Point mutations in a nanobody against an archaeal sulfur carrier protein

The target was the molybdopterin synthase sulfur carrier subunit from Euryarchaeota: MSVKIRFFARFRELLGTDVLATPAPGMTLSGLVKDVAGENKEGYDAIFDEQGAFREFVILMRNTKRVDTADAEKILVTDGDEVAVFPPVAGG

The starting nanobody, numbered sequentially rather than by an antibody scheme, was: QLQLVESGGGLVQAGGSMRLSCAASRNITNYYVGWHRQAPGKQRELVAKIGERVILQADSVKGRFTISRDNTKNTVYLQMNSLKVEDTAVYYCAADGYQSERPYWGQGTQVTVSS

Backbone model:
């Protein structure tokens, strides 16, 4: 199974743009993003709060479609998924 | 305490191959263990990392580098093929038990790719 994770704007500056992941079956969308973001504490803290939930302003995309971050722990990643993580797009 | 010792670095011609080893002082089954690299004047970046449920790798090394683990030897390997001058860096082994725990780092091994 292969999944690509992309970070944009200031998340990209902290975490890089493209990470190729090979997750085990049963990996959730939120679990995968946490594992990748955990490479850099500042990047992780920009995306997740102290409870490990996505911060309110984070925009999560799966295969070019927006995903409600509250649902990310219930969504399993699949082979060929492309996941993108953005800060707010409102220009700042 | 977990100690990590890198080996296998050195000088290699562009297009060549090299295998790095990272030997751990104890069992690493429950750790994410992998490699980061730092070129002169650049930030340290993830190369590849292997855990129980996931392998992560930089897109820039896709198809060229392969990470593997031998838990019976407490050792992680990085097979680097089709090396480029841009791969020149100090390569550090790192082990991370959980996201909030500070990683353990090796001393680093120099990899130099000459044209």
């Amino acid at each position: 199974m292969s999944v690509k994770i992309r970070f944009f704007a200031r998340f990209r500056e902290l975490l890089g743009t493209d990470v190729l992941a090979t997750p085990a079956p049963g990996m959730t969308l939120s679990g995968l993003v946490k594992d990748v973001a955990g490479e850099n504490k500042e990047g992780y803290d920009a995306i997740f709060d102290e409870q490990g939930a996505f911060r309110e302003f984070v925009i999560l995309m799966r295969n070019t479609k927006r995903v409600d971050t509250a649902d990310a722990e219930k969504i399993l990643v699949t082979d060929g998924d492309e996941v993108a993580v953005f800060p707010p797009v409102a220009g700042g | 305490q977990l100690q990590l010792v890198e080996s296998g670095g050195g000088l290699v011609q562009a297009g060549g191959s090299m295998r790095l080893s990272c030997a751990a002082s104890r069992n690493i089954t429950n750790y994410y263990v992998g490699w980061h690299r730092q070129a002169p004047g650049k930030q340290r970046e993830l190369v590849a990392k292997i855990g129980e449920r996931v392998i992560l790798q930089a897109d820039s090394v896709k198809g060229r580098f392969t990470i593997s683990r031998d838990n019976t030897k407490n050792t992680v390997y990085l097979q680097m093929n089709s090396l480029k001058v841009e791969d020149t860096a100090v390569y550090y082994c790192a082990a991370d038990g959980y996201q909030s725990e500070r990683p353990y780092w090796g001393q680093g091994t120099q990899v130099t790719v000459s044209s």

Every structure and binding outcome described here came from computational prediction, not from measurement.

1. The first variant changed R to Y at position 53, in the binder's CDR2. The starting design served as the template and had no reliable placement on the target, so the contacts of R53 were unknown. With that template as the baseline, the mutation lowered predicted affinity. The variant could not be placed reliably either, leaving no contacts to explain the loss.

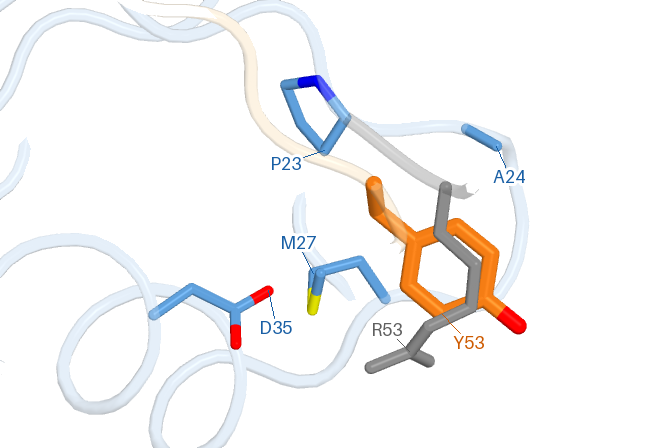
R to Y at position 53, with the old side chain in gray, the new one in orange, and target residues P23, A24, M27 and D35 in blue. Only one of the repeated predictions is pictured each time, with dashes for its possible hydrogen bonds; the description keeps to bonds found in a majority of the models.

2. Q to G at position 99 removed a CDR3 side chain whose partners were unknown. This variant was predicted to bind about as well as the template and was not kept. Its position on the target remained uncertain, so the result said little about the role of Q99.

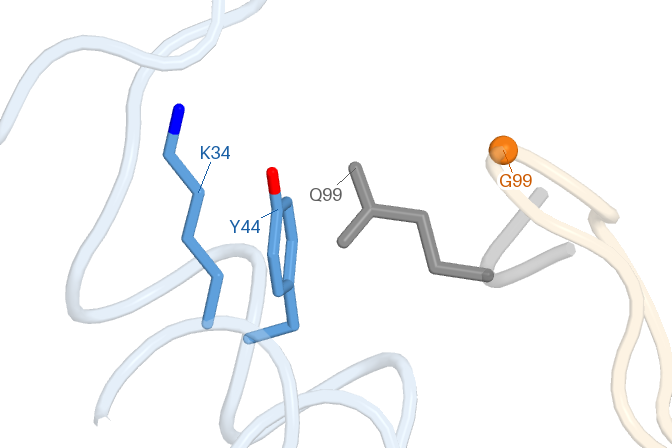
Q to G at position 99, with target K34 and Y44.

3. K to E at position 49 reversed a charge in CDR2, where the lysine had no assignable contacts. Versus the template, the variant was predicted to bind worse. No trustworthy binding mode emerged, although an extra carboxylate may have been a poor match for this acidic target.

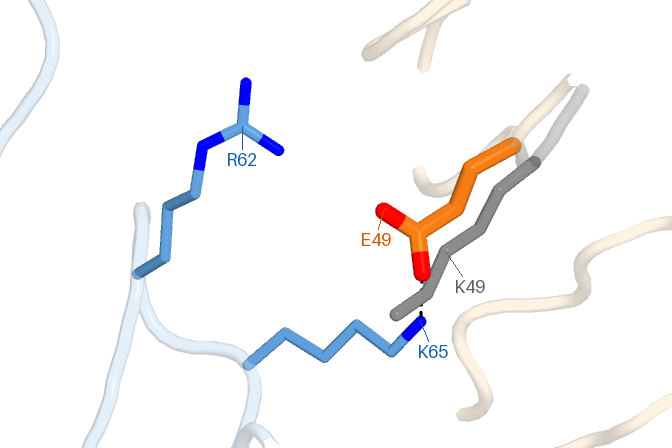
K to E at position 49, with the old binder overlaid on the new pose and target R62 and K65 shown.

4. L to F at position 56 put a larger, aromatic side chain at another CDR2 site with undefined contacts. In terms of predicted binding, this was a step backward from the template. The complex was too uncertain to show whether the added bulk was responsible.

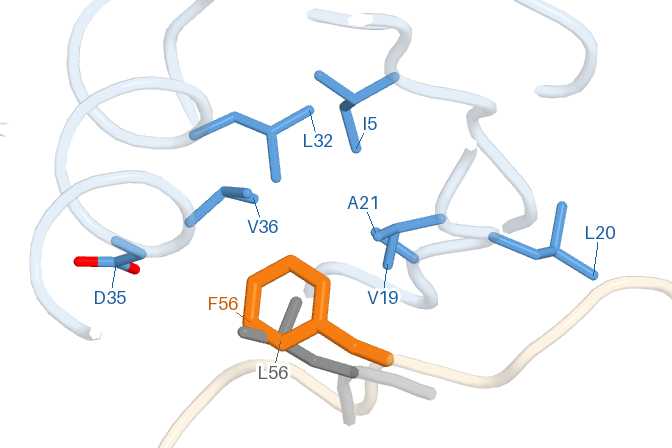
L to F at position 56, with target residues including V19, A21, L32 and V36.

5. R to F at position 53 exchanged the CDR2 arginine, still without known partners, for a nonpolar ring. Modeling suggested that the binder lost affinity. F53 had no dependable contacts, but the similar result with tyrosine suggested that the ring's hydroxyl had not been the issue.

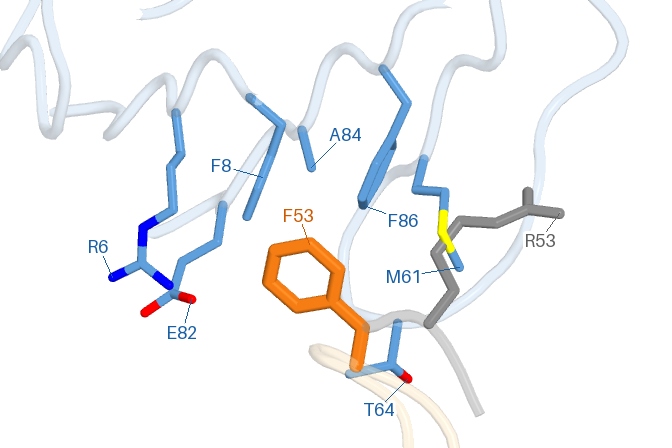
R to F at position 53, with the old binder overlaid on the new pose and target residues including F8, M61 and F86.

6. R to H at position 53 replaced the same arginine with a smaller, polar, mostly neutral ring. The mutation undermined the predicted interaction. The binding geometry was again unresolved, though polarity alone appeared insufficient to stand in for arginine.

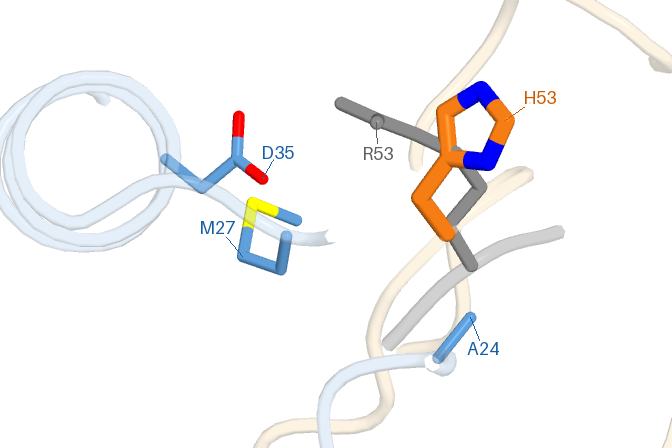
R to H at position 53, with target A24, M27 and D35.

7. Q to M at position 57 swapped a CDR2 amide, whose contacts were unknown, for a flexible hydrophobic side chain. Relative to the template, this lowered computed affinity. The model offered no reliable interface from which to read a cause.

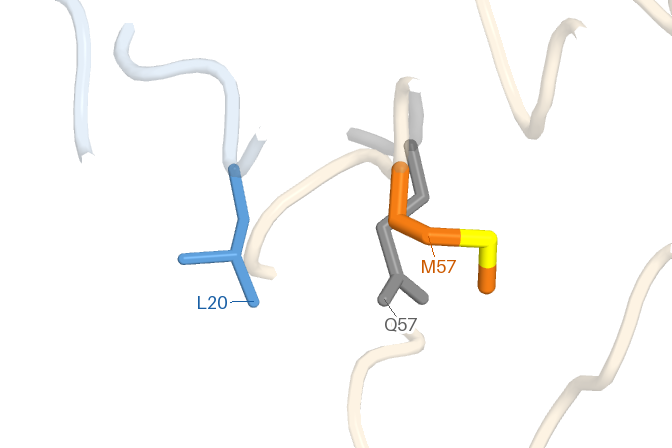
Q to M at position 57, with target L20.

8. Q to Y at position 57 replaced that glutamine with an aromatic residue that could still form hydrogen bonds. The variant was predicted to bind the target worse. Its contacts could not be established, but keeping a polar group was apparently not enough.

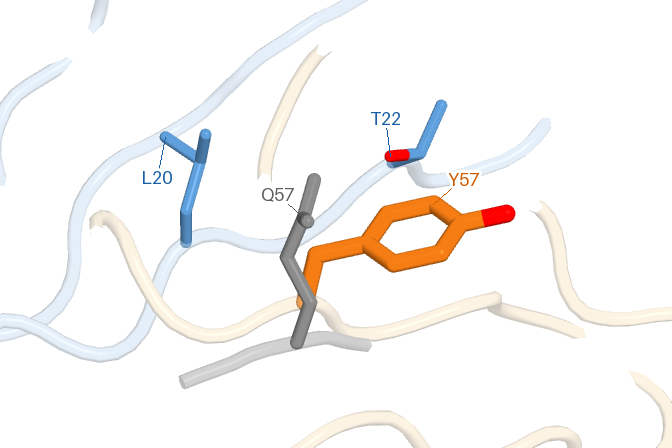
Q to Y at position 57, with target L20 and T22.

9. Q to F at position 57 put a purely hydrophobic ring at the same site. Versus the template, it bound worse in the predictions and had no well-defined orientation. Methionine, tyrosine and phenylalanine together hinted that this position disfavored residues more hydrophobic than glutamine.

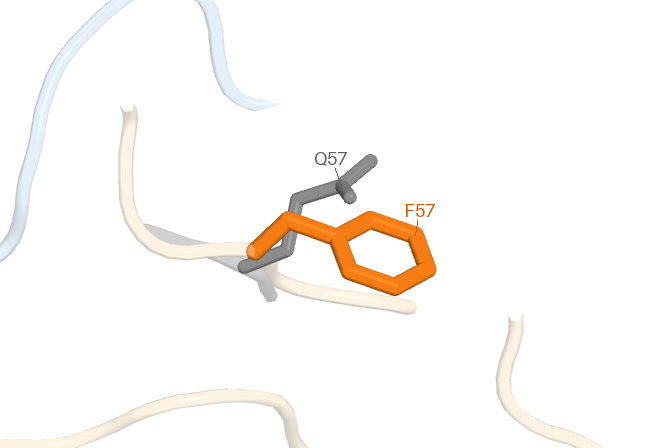
Q to F at position 57, with the old binder overlaid on the new pose and no target residue near enough to draw.

10. R to S at position 53 cut the arginine, its partners still undefined, back to a small polar side chain. For predicted binding this was a step down, and the starting design remained the template. No contacts could be assigned. Because serine had lost ground just as the rings had, the missing length or charge of arginine seemed a likelier cause than crowding.

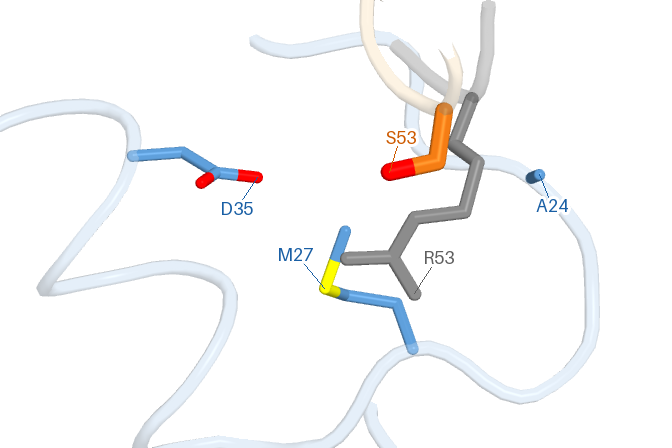
R to S at position 53, with target A24, M27 and D35.

11. D to N at position 96 removed a negative charge from CDR3 with almost no change in shape. The aspartate had no established contacts. Modeling suggested that the binder gained affinity, and this variant became the template. The complex was now well defined, with N96 just grazing target G38. So slight a contact hardly explained the gain. Since G38 adjoined target E39, relief of repulsion between carboxylates was a more plausible reason.

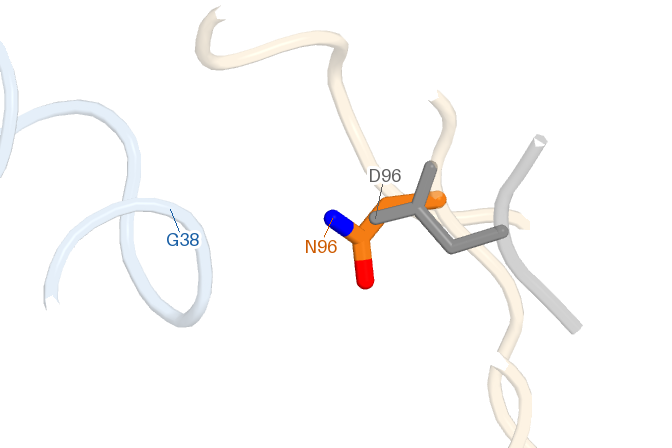
D to N at position 96, with target G38.

12. E to S at position 101 removed another CDR3 acid, one that made no consistent contact with the target. The predicted interaction was essentially undisturbed, and the mutation was not carried forward. S101 found no lasting partner either. Elsewhere, binder L56 came to rest against target E39, while binder D59 lost its packing against target L20. The value of removing a negative charge seemed to depend on where it sat.

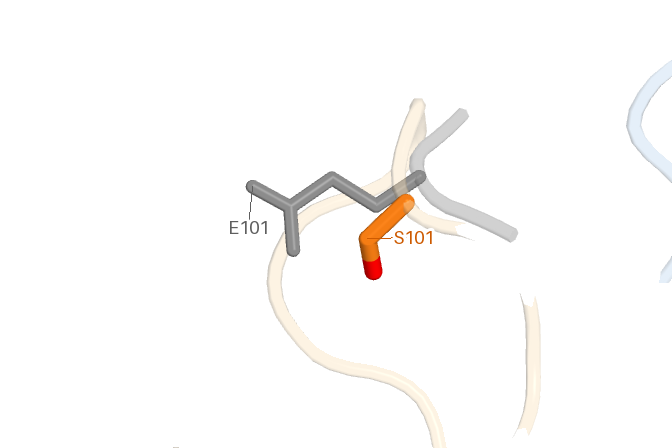
E to S at position 101, with no target residue near enough to draw.

13. V to H at position 54 altered a CDR2 residue that nestled against target P23 and D35. With the template as the baseline, predicted affinity fell sharply. The binder could no longer be placed with confidence. A larger, polar ring probably did not fit where the compact valine had sat.

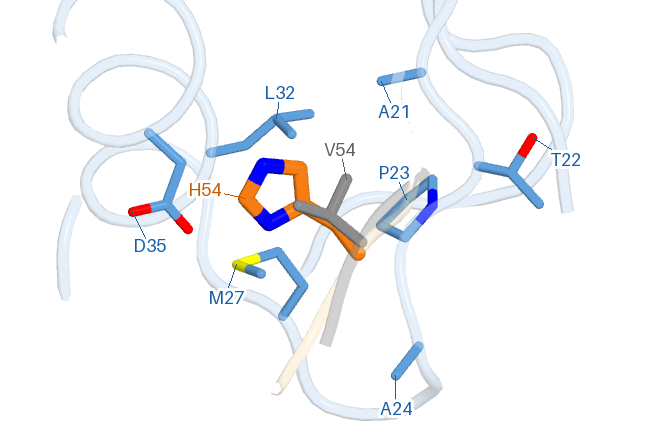
V to H at position 54, with target residues including P23, M27, L32 and D35.

14. K to N at position 49 replaced a CDR2 lysine that, in this template, lay against target E39 and formed a salt bridge with it. The variant was predicted to bind about as well, and the template kept K49. N49 made a hydrogen bond to the same glutamate. A neutral donor could apparently substitute for the positive charge, which also fitted the earlier loss with glutamate, a side chain that would repel E39.

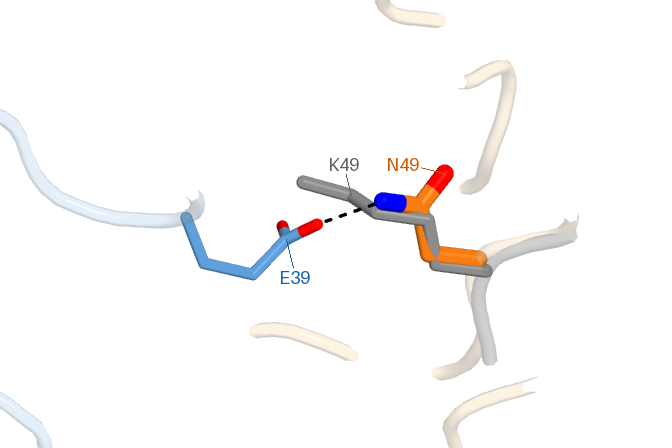
K to N at position 49, with target E39.

15. R to W at position 53 introduced the largest aromatic side chain. In the current template, R53 leaned on target M27 and shared a main-chain hydrogen bond with target A24. Versus that template, the variant was predicted to bind far worse, and its placement became unreliable. Tryptophan could in principle have made the same backbone bond, which pointed to the side chain. As with the other replacements here, the loss of arginine's flexible reach or its charge was the likely problem.

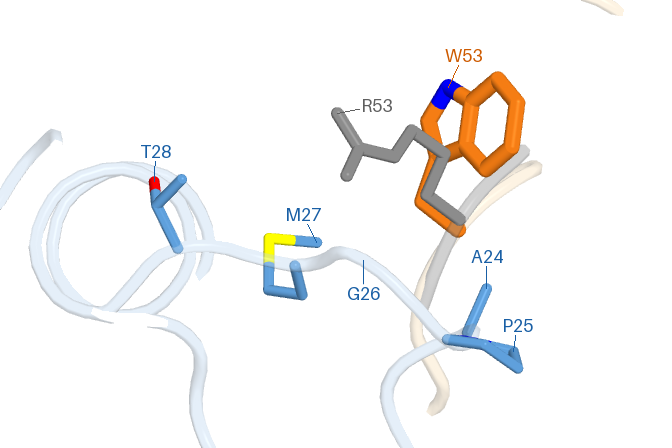
R to W at position 53, with target A24, P25, G26, M27 and T28.

16. Y to K at position 32 replaced a CDR1 tyrosine that rested on target D35 and hydrogen-bonded to it. In terms of predicted binding, this was a large improvement, and the variant became the template, with N96 retained. K32 formed a hydrogen bond to the backbone of D35 and a salt bridge with target E39. New packing also appeared between binder L46 and target V19, binder L56 and target E39, and binder D59 and target D18. A positive charge probably suited this acidic helix better than a neutral ring, and may have helped the wider interface settle.

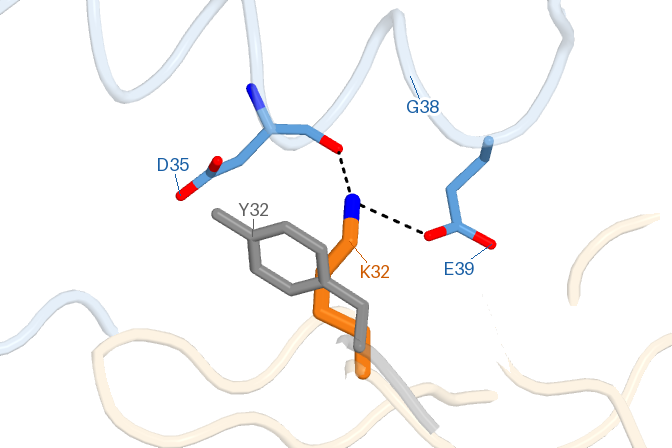
Y to K at position 32, with target D35, G38 and E39.

17. P to L at position 103 changed a CDR3 proline that had no persistent contact with the target. The mutation reinforced the predicted interaction and was kept. L103 packed against target E39, and nearby contacts shifted. Binder Q99 gained packing against target K34 and a backbone hydrogen bond to target D35, while binder E101 took over from R102 against target K41. Binder V54 lost its packing with target D35, as did binder S100 with target Y44. Leucine's longer reach and the release of proline's backbone constraint may both have contributed.

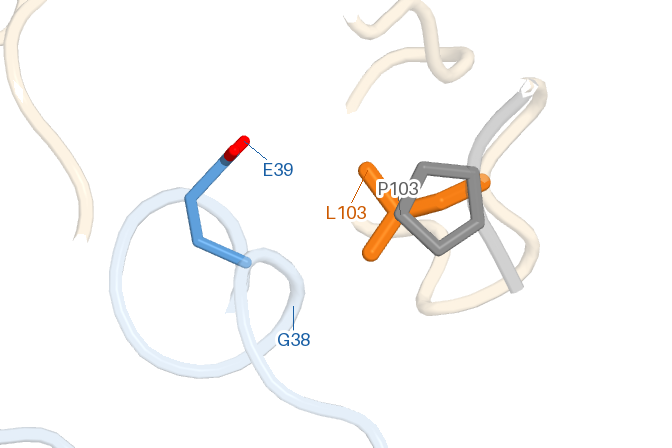
P to L at position 103, with target G38 and E39.

The best design overall combined Y to K at position 32, D to N at position 96 and P to L at position 103. It had a confidently modeled interface and was predicted to bind far better than the start.

Its sequence was: QLQLVESGGGLVQAGGSMRLSCAASRNITNYKVGWHRQAPGKQRELVAKIGERVILQADSVKGRFTISRDNTKNTVYLQMNSLKVEDTAVYYCAANGYQSERLYWGQGTQVTVSS

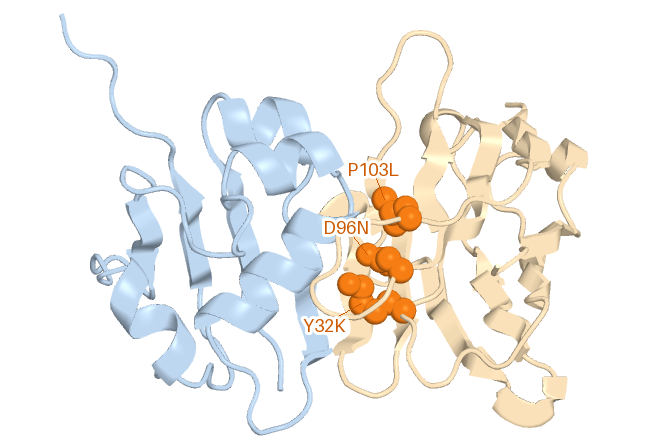
The whole final complex, with the target in pale blue, the binder in pale orange and the side chains that differ from the start as orange spheres.

The predictions favored a binder that met the target's acidic helix, especially D35 and E39, with positive charges and hydrogen-bond donors. In the final model, binder K32 formed salt bridges with both acids and K49 with E39. Binder H36 and N96 hydrogen-bonded to E39, while L46 and L103 packed against it. Lysine was strongly preferred over tyrosine at position 32, and leucine did better than proline at 103, whereas position 49 accepted either lysine or asparagine. CDR3 extended this surface, with Q99 against target G31 and K34, and E101 in a salt bridge with target K41, albeit close to the like charge of target D45.

The favored design also paired its backbone with the target's strand and flanking loops. Binder R53, I55, Q57 and D59 made main-chain hydrogen bonds to target A24, T22, L20 and D18, respectively. Between them, binder V54 rested on target P23, and binder L56 on target V19, A21 and V36. Among the residues tried, the predictions preferred arginine at 53, glutamine at 57 and aliphatic side chains at 54 and 56. They argued against aromatic rings at any of those positions, serine at 53, methionine at 57, and acidic residues at 49 or 96, next to target E39.